Client: The target is a bacterial homing endonuclease LAGLIDADG domain-containing protein.

Target sequence: MSELTPFDRGLLVGILVGEGSFGGDGKQPQITLRMHTRHEALFHWLMERFPRTKLYGPYHHGERSYYQWMARGQALVEDVLPVLDEAIVPELDAHAATRFEAMKGKYADYIARVRARATI

Starting minibinder: NYYSEDEERLRLLYAIFADMVEDDEEFEDQRGLTDREKEEGARFILREMRRRGIDDVFEFPDERPGELMEIIREFLRELRQ

Predicted complex (target, then binder):
């Protein structure tokens, strides 16, 4: 059940526009957020709102310490994309919109298959 | 140095590889990877990072998002052959 407030939607969009990576692995689209473990509360916020996404870590290398959040598969297409589709437009941020649309375009067939499975 | 930069990277890559393979729904089976296969996967990832000029697994420039997952998928495909 989506219980996202307008604030929740705005926060997700803002985080991903600023810090997110839009891409994929050649088979499916993928959005990744990697931040220092000092931002732990933000990652817990993400997992509470998007429990089908994945949180990896903490990972330590030298003095660096990271969490990595990833949205893939059904979690990306069904839970995250509906929020982003409404907000990540050129009027908000042209660079982010170009990257977001490029990801969706490259993986359009995958996205369509997941959406068809979820509706009819 | 007796603990090379590669050993630190391999430990990190082992942990990352094991986590991501276990959770990836698009890998048809196989959470049955042995410790040796996980070590081989980590070494494969390190070699591919060097070949592609990737210095840190968490440096995802805008033009190369998801390259780690592409490399993992390639290893798993070759492992099954």
């Amino acid at each position: 059940m989506s219980e996202l407030t307008p604030f929740d939607r705005g926060l997700l969009v803002g985080i991903l526009v600023g810090e997110g990576s839009f891409g994929g692995d050649g088979k499916q689209p993928q959005i990744t957020l990697r931040m220092h473990t000092r931002h732990e509360a933000l990652f817990h916020w993400l997992m509470e709102r998007f429990p089908r996404t994945k949180l990896y870590g903490p990972y330590h290398h030298g003095e660096r310490s990271y969490y990595q959040w990833m949205a893939r598969g059904q979690a990306l297409v069904e839970d995250v994309l509906p929020v982003l589709d409404e907000a990540i437009v050129p009027e908000l941020d042209a660079h982010a919109a170009t990257r977001f649309e490029a990801m969706k375009g490259k993986y359009a067939d995958y996205i369509a298959r997941v959406r068809a499975r979820a509706t009819i | 140095n007796y603990y090379s930069e590669d050993e630190e990277r391999l430990r990190l890559l082992y942990a990352i590889f094991a986590d991501m393979v276990e959770d990836d729904e698009e890998f048809e089976d196989q959470r049955g990877l042995t410790d040796r296969e996980k070590e081989e996967g980590a070494r494969f990832i390190l070699r591919e990072m060097r070949r592609r000029g990737i210095d840190d697994v968490f440096e995802f420039p805008d033009e190369r998002p998801g390259e780690l997952m592409e490399i993992i998928r390639e290893f798993l495909r070759e492992l099954r052959q």

Consultant: The structures and binding effects discussed here, however plausible, are predictions rather than measurements.

Client: What does M20Y do in the binder's first helix?

Consultant: The mutant scores far above the start and becomes the incumbent. Methionine lies against the target's Tyr56 and Met70; tyrosine keeps Met70 and reaches Arg72, whose flat charged group may suit an aromatic ring. The pose also shifts, bringing binder Ala15 and Ile16 onto target Tyr56.

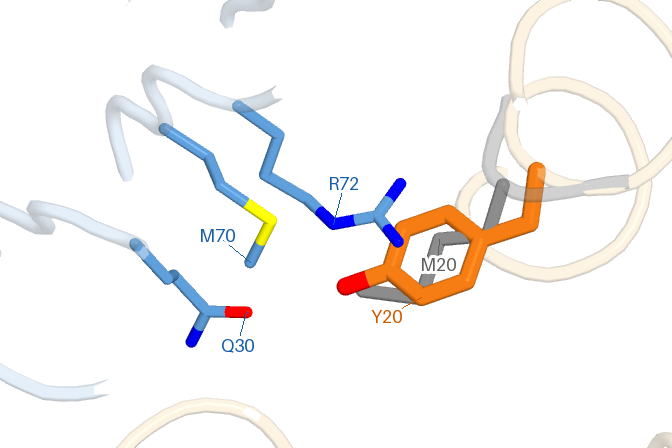
M20Y, with the old binder overlaid on the new pose, shows the old side chain in gray, the new in orange, and target Gln30, Met70 and Arg72 in blue. These views use one predicted model apiece and draw its polar contacts as dashes; the description keeps to bonds found in a majority of the models.

Client: And D19W, next door?

Consultant: It is predicted to be severely damaging. Binder Asp19 touches target Lys54 and hydrogen-bonds to Tyr56. With tryptophan the binder cannot be placed reliably, perhaps because this spot needs something small and polar.

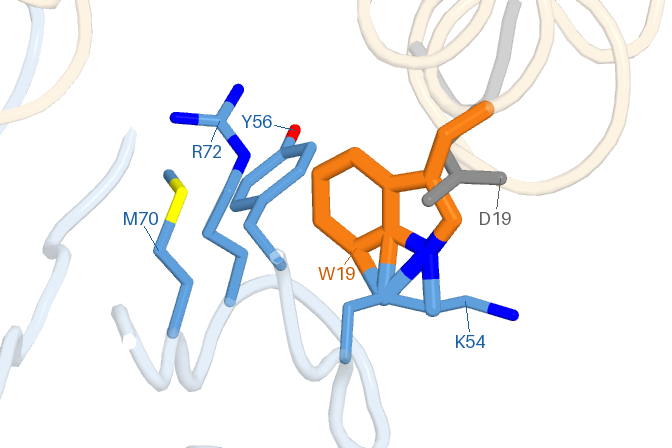
D19W beside target Lys54, Tyr56, Met70 and Arg72.

Client: What if D19W comes with N1Q and F58H?

Consultant: That scores far below the incumbent, again without a dependable pose. The binder's terminal Asn1 has no stable contact, while Phe58, in helix 3, meets target Arg34, His61 and Tyr66. D19W alone could account for the drop, so the other substitutions cannot be judged.

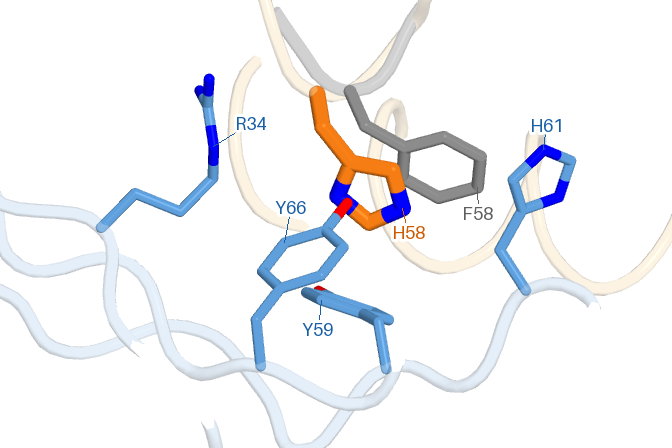
F58H, overlaid on the earlier pose, with target Arg34, Tyr59, His61 and Tyr66.

Client: How about R73K in helix 4?

Consultant: This mutant is expected to be a weaker binder. Both side chains put a positive charge near target Lys27, but only arginine rests against it. Lysine may keep the repulsion without that compensation.

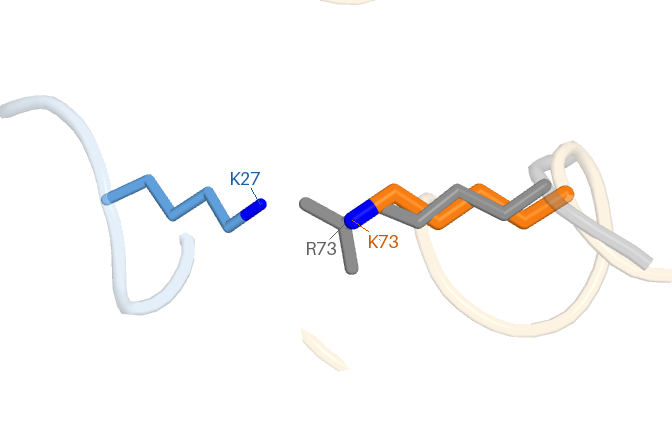
R73K near target Lys27.

Client: What follows from E59A in helix 3?

Consultant: It scores far below the incumbent. Glutamate lies along target Arg34, which alanine only grazes. The pose moves too, pulling binder Ala15 and Ile16 off target Tyr56, so the longer, acidic side chain may help orient the binder.

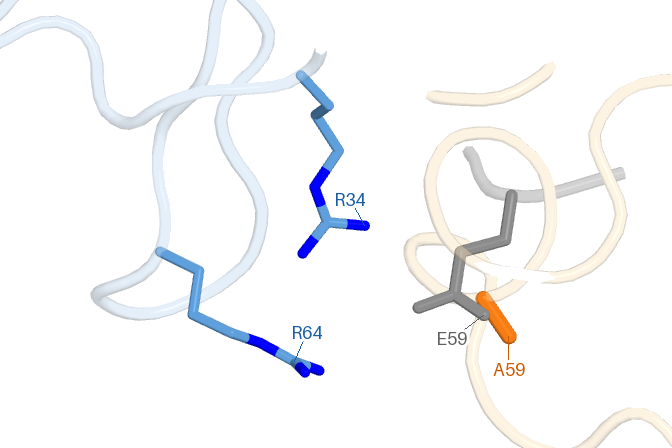
E59A with target Arg34 and Arg64.

Client: And D23R, at the end of helix 1?

Consultant: The substitution is predicted to be highly damaging. Aspartate forms a salt bridge with target Lys54, whereas the mutant finds no convincing placement. Arginine plausibly repels that lysine.

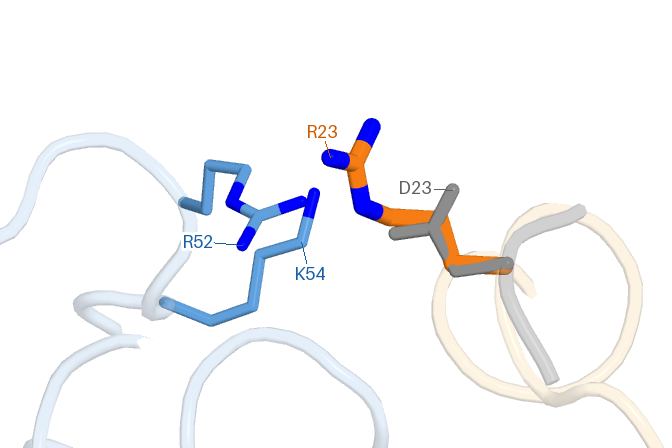
D23R, overlaid on the earlier pose, with target Arg52 and Lys54.

Client: What about E26D in the following loop?

Consultant: It is expected to be a much weaker binder. The salt bridge to target Lys27 survives the shortening, and hydrogen bonds appear elsewhere, so the contacts do not explain this result.

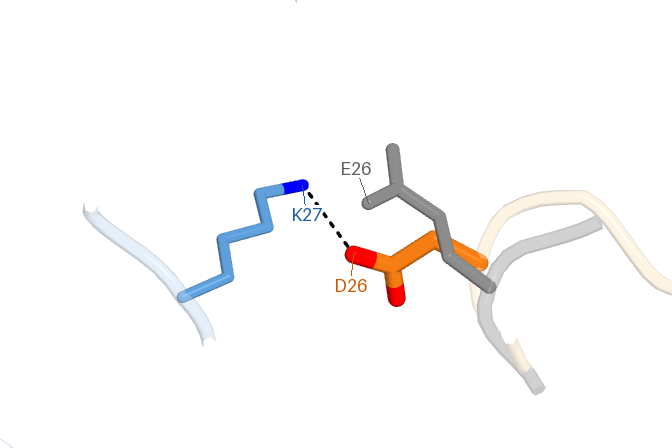
E26D beside target Lys27.

Client: How does D23S fare?

Consultant: It is predicted to be tolerated, scoring about level with the incumbent, which stays. Serine gives up the salt bridge and only brushes target Lys54. That bridge therefore seems dispensable, suggesting that arginine's trouble is its added charge or bulk.

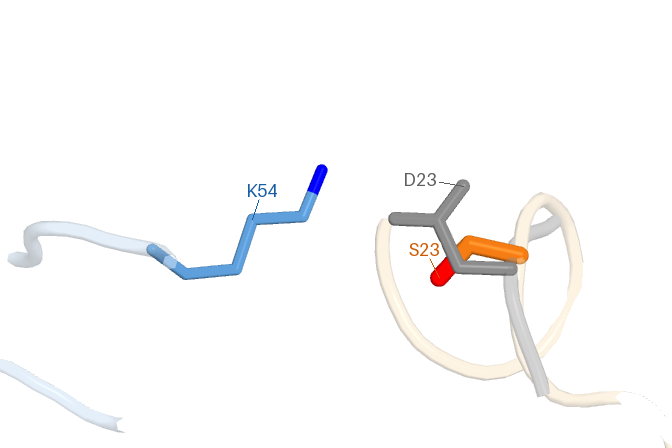
D23S beside target Lys54.

Client: And D24L, in the loop?

Consultant: The mutant scores far below the incumbent. Binder Asp24 hydrogen-bonds to target Gln28 and pairs with Arg72, despite sitting near the target's Asp25. Leucine can make neither bond, which may be why no reliable pose emerges.

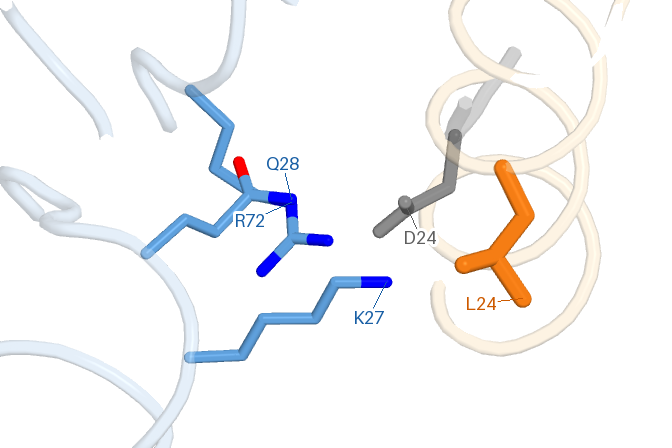
D24L with target Lys27, Gln28 and Arg72.

Client: What does E8Q do, early in helix 1?

Consultant: It is predicted to be advantageous and joins M20Y in the incumbent. Glutamate simply touches target His60; glutamine also hydrogen-bonds to its backbone and contacts Tyr59. The amide can donate a hydrogen bond, unlike a carboxylate, which probably helps. Binder Asp55 also gains a backbone hydrogen bond to target Tyr59.

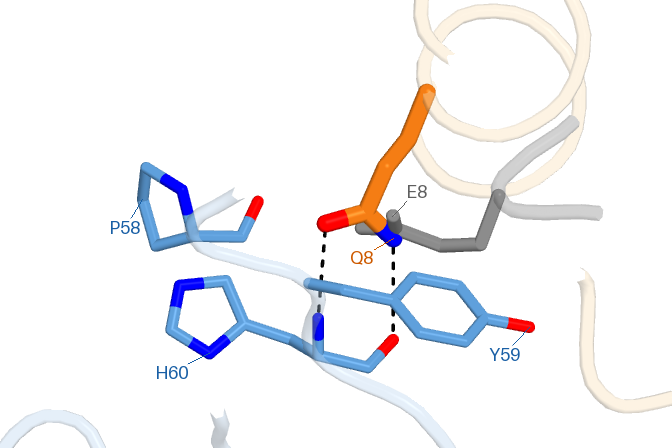
E8Q with target Pro58, Tyr59 and His60.

Client: What about Q30A, F58L and D62S together?

Consultant: This mutant scores above the incumbent, so all three carry forward. Binder position 30, in a loop, has no lasting contact either way. In helix 3, Leu58 keeps phenylalanine's contacts with target Tyr56, Tyr59, Tyr66 and Gln68, drops Arg34, and adds a backbone hydrogen bond to Gln68. Binder Ser62 loses aspartate's salt bridge to target Arg34 but keeps the hydrogen bond to Thr32 and nestles against it. No single substitution can take the credit.

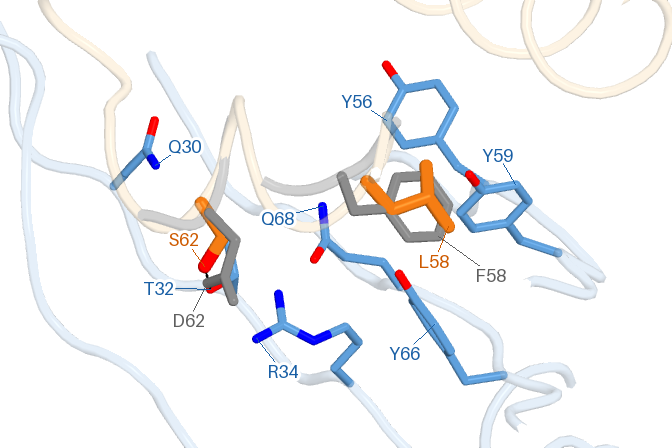
F58L and D62S with target Thr32, Arg34, Tyr56, Tyr59, Tyr66 and Gln68.

Client: And P65N in helix 4?

Consultant: It is predicted to be very damaging. Proline fits against target Gly24, Asp25 and Gln30. Asparagine hydrogen-bonds to that glutamine but loses Gly24, and binder Ser62 leaves target Thr32. Proline's compact, rigid ring may hold this region in place.

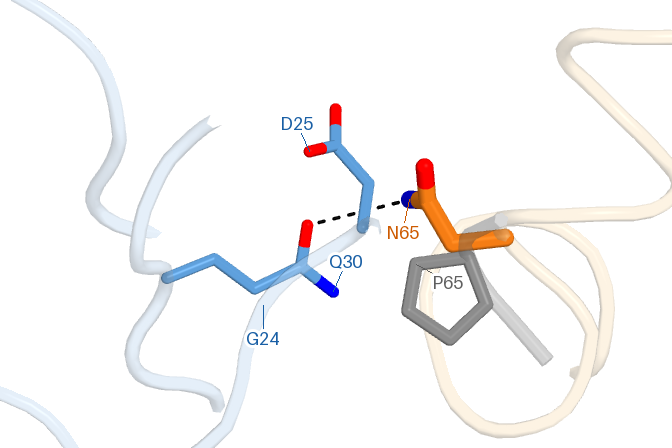
P65N with target Gly24, Asp25 and Gln30.

Client: How do E25A, D56E and L58V do in combination?

Consultant: Together they score far below the incumbent. In the binder's loops, Ala25 loses the salt bridge to target Arg117, while Glu56 keeps one to target Arg64 but loses His61 and Tyr66. Binder Val58 gains target Arg34 but no longer reaches Tyr56 or Tyr66. Any of these losses could contribute.

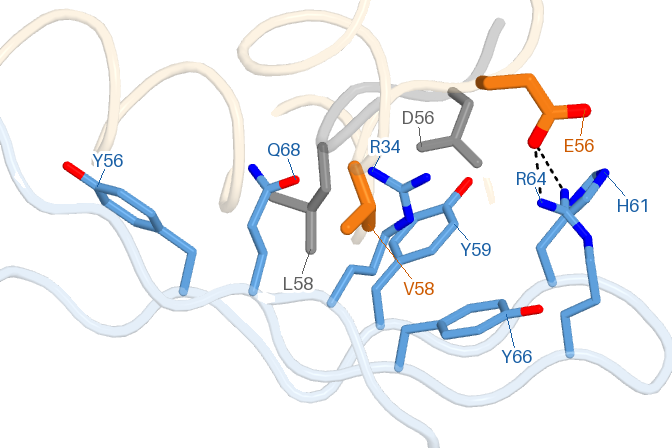
L58V and D56E with target Arg34, Tyr56, His61, Arg64 and Tyr66.

Client: And E5D with D19I and E25D?

Consultant: That mutant is expected to be a far weaker binder, and its pose is uncertain. Binder Glu5 has no regular partner, but Asp19 bonds to target Lys54 and Tyr56, and Glu25 to target Arg117. Losing Asp19 is a likely cause, given D19W, though it is not isolated here.

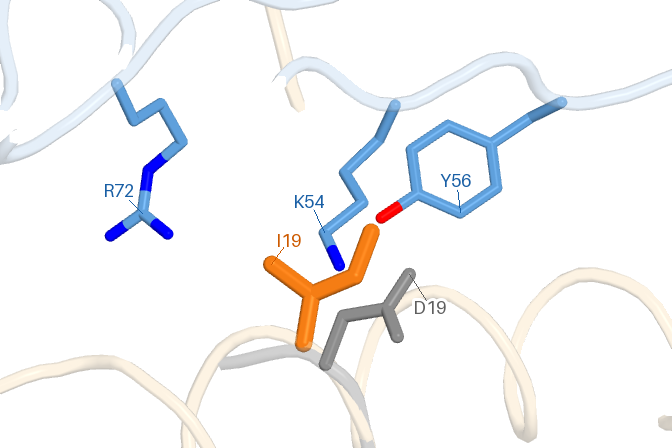
D19I, overlaid on the earlier pose, with target Lys54, Tyr56 and Arg72.

Client: What happens with L12Y in helix 1?

Consultant: It scores below the incumbent. Leucine leans on target Tyr59; tyrosine instead meets Tyr56 and hydrogen-bonds to Gln68. Binder Leu58 loses target Tyr56, and binder Asp55 its backbone bond to Tyr59, so the larger ring may displace its neighbours.

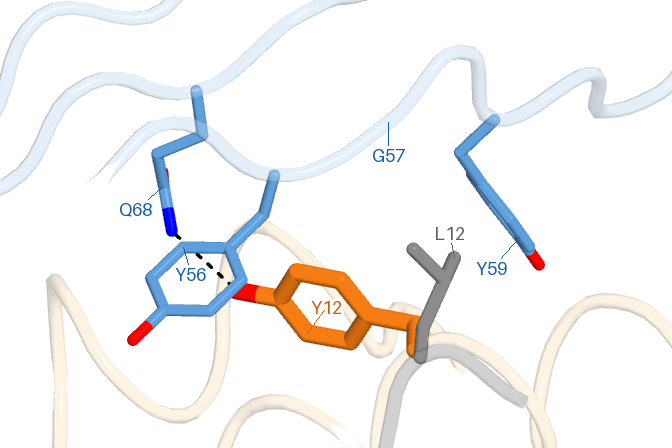
L12Y with target Tyr56, Tyr59 and Gln68.

Client: And L12H?

Consultant: Histidine is predicted to be strongly damaging. It touches target Tyr56 and Tyr59 and hydrogen-bonds to the latter, but binder Asp55 loses its bonds to target Tyr59 and His61. Both rings tried here seem to unsettle that binder loop.

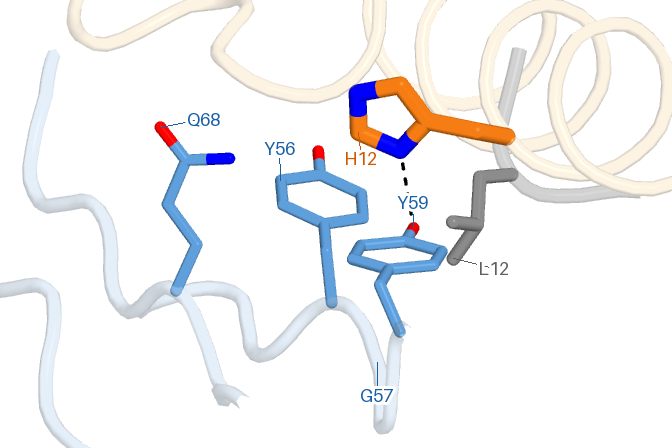
L12H with target Tyr56, Gly57 and Tyr59.

Client: What about R9I, in the same helix?

Consultant: The mutant is expected to be a weaker binder. Arginine only skims target Tyr59 and His61, and isoleucine just Tyr59. The cost may be indirect, since binder Asp55 again loses both hydrogen bonds.

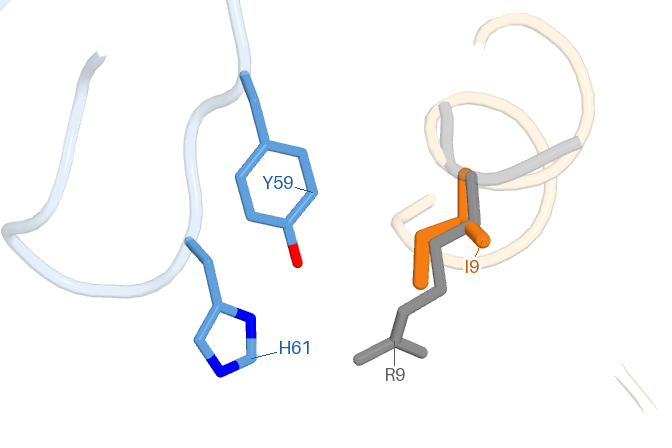
R9I with target Tyr59 and His61.

Client: Which design comes out best overall?

Consultant: The one carrying E8Q, M20Y, Q30A, F58L and D62S, which scores far above the start and has a confidently predicted interface.

Its sequence: NYYSEDEQRLRLLYAIFADYVEDDEEFEDARGLTDREKEEGARFILREMRRRGIDDVLEFPSERPGELMEIIREFLRELRQ

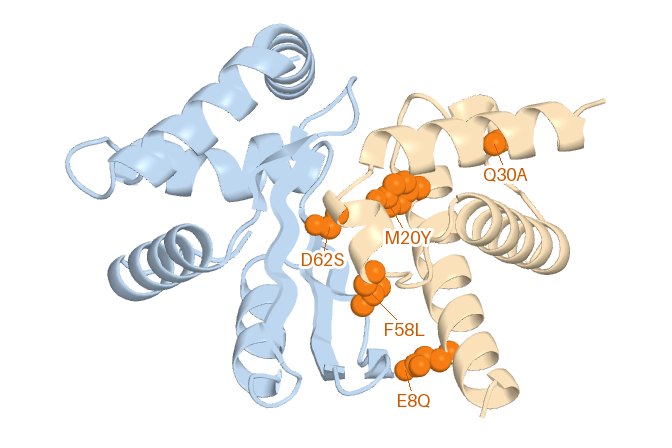
The whole final complex shows the target in pale blue, the binder in pale orange, and side chains changed from the start as orange spheres.

Client: So what does this target want from a binder?

Consultant: The predictions favor nonpolar side chains over the target's strand tyrosines, with acidic ones facing the surrounding lysines and arginines. Binder Leu12, Ala15, Ile16 and Leu58 cover those tyrosines, though Leu58 is supported only in combination. Binder Tyr20 suits target Arg72, Gln8 supplies an amide for the backbone of target His60, and Pro65 provides a compact fit by target Gly24.

They also favor keeping the binder's Asp19, Asp24, Glu26 and Glu59, opposite target Lys54, Arg72, Lys27 and Arg34 respectively, along with binder Arg9 and Arg73. Position 23 accepts aspartate or serine. They argue against arginine there, hydrophobic replacements at 19 or 24, shorter side chains at 26 or 59, and tyrosine or histidine at 12, where a new hydrogen bond comes at the expense of existing ones.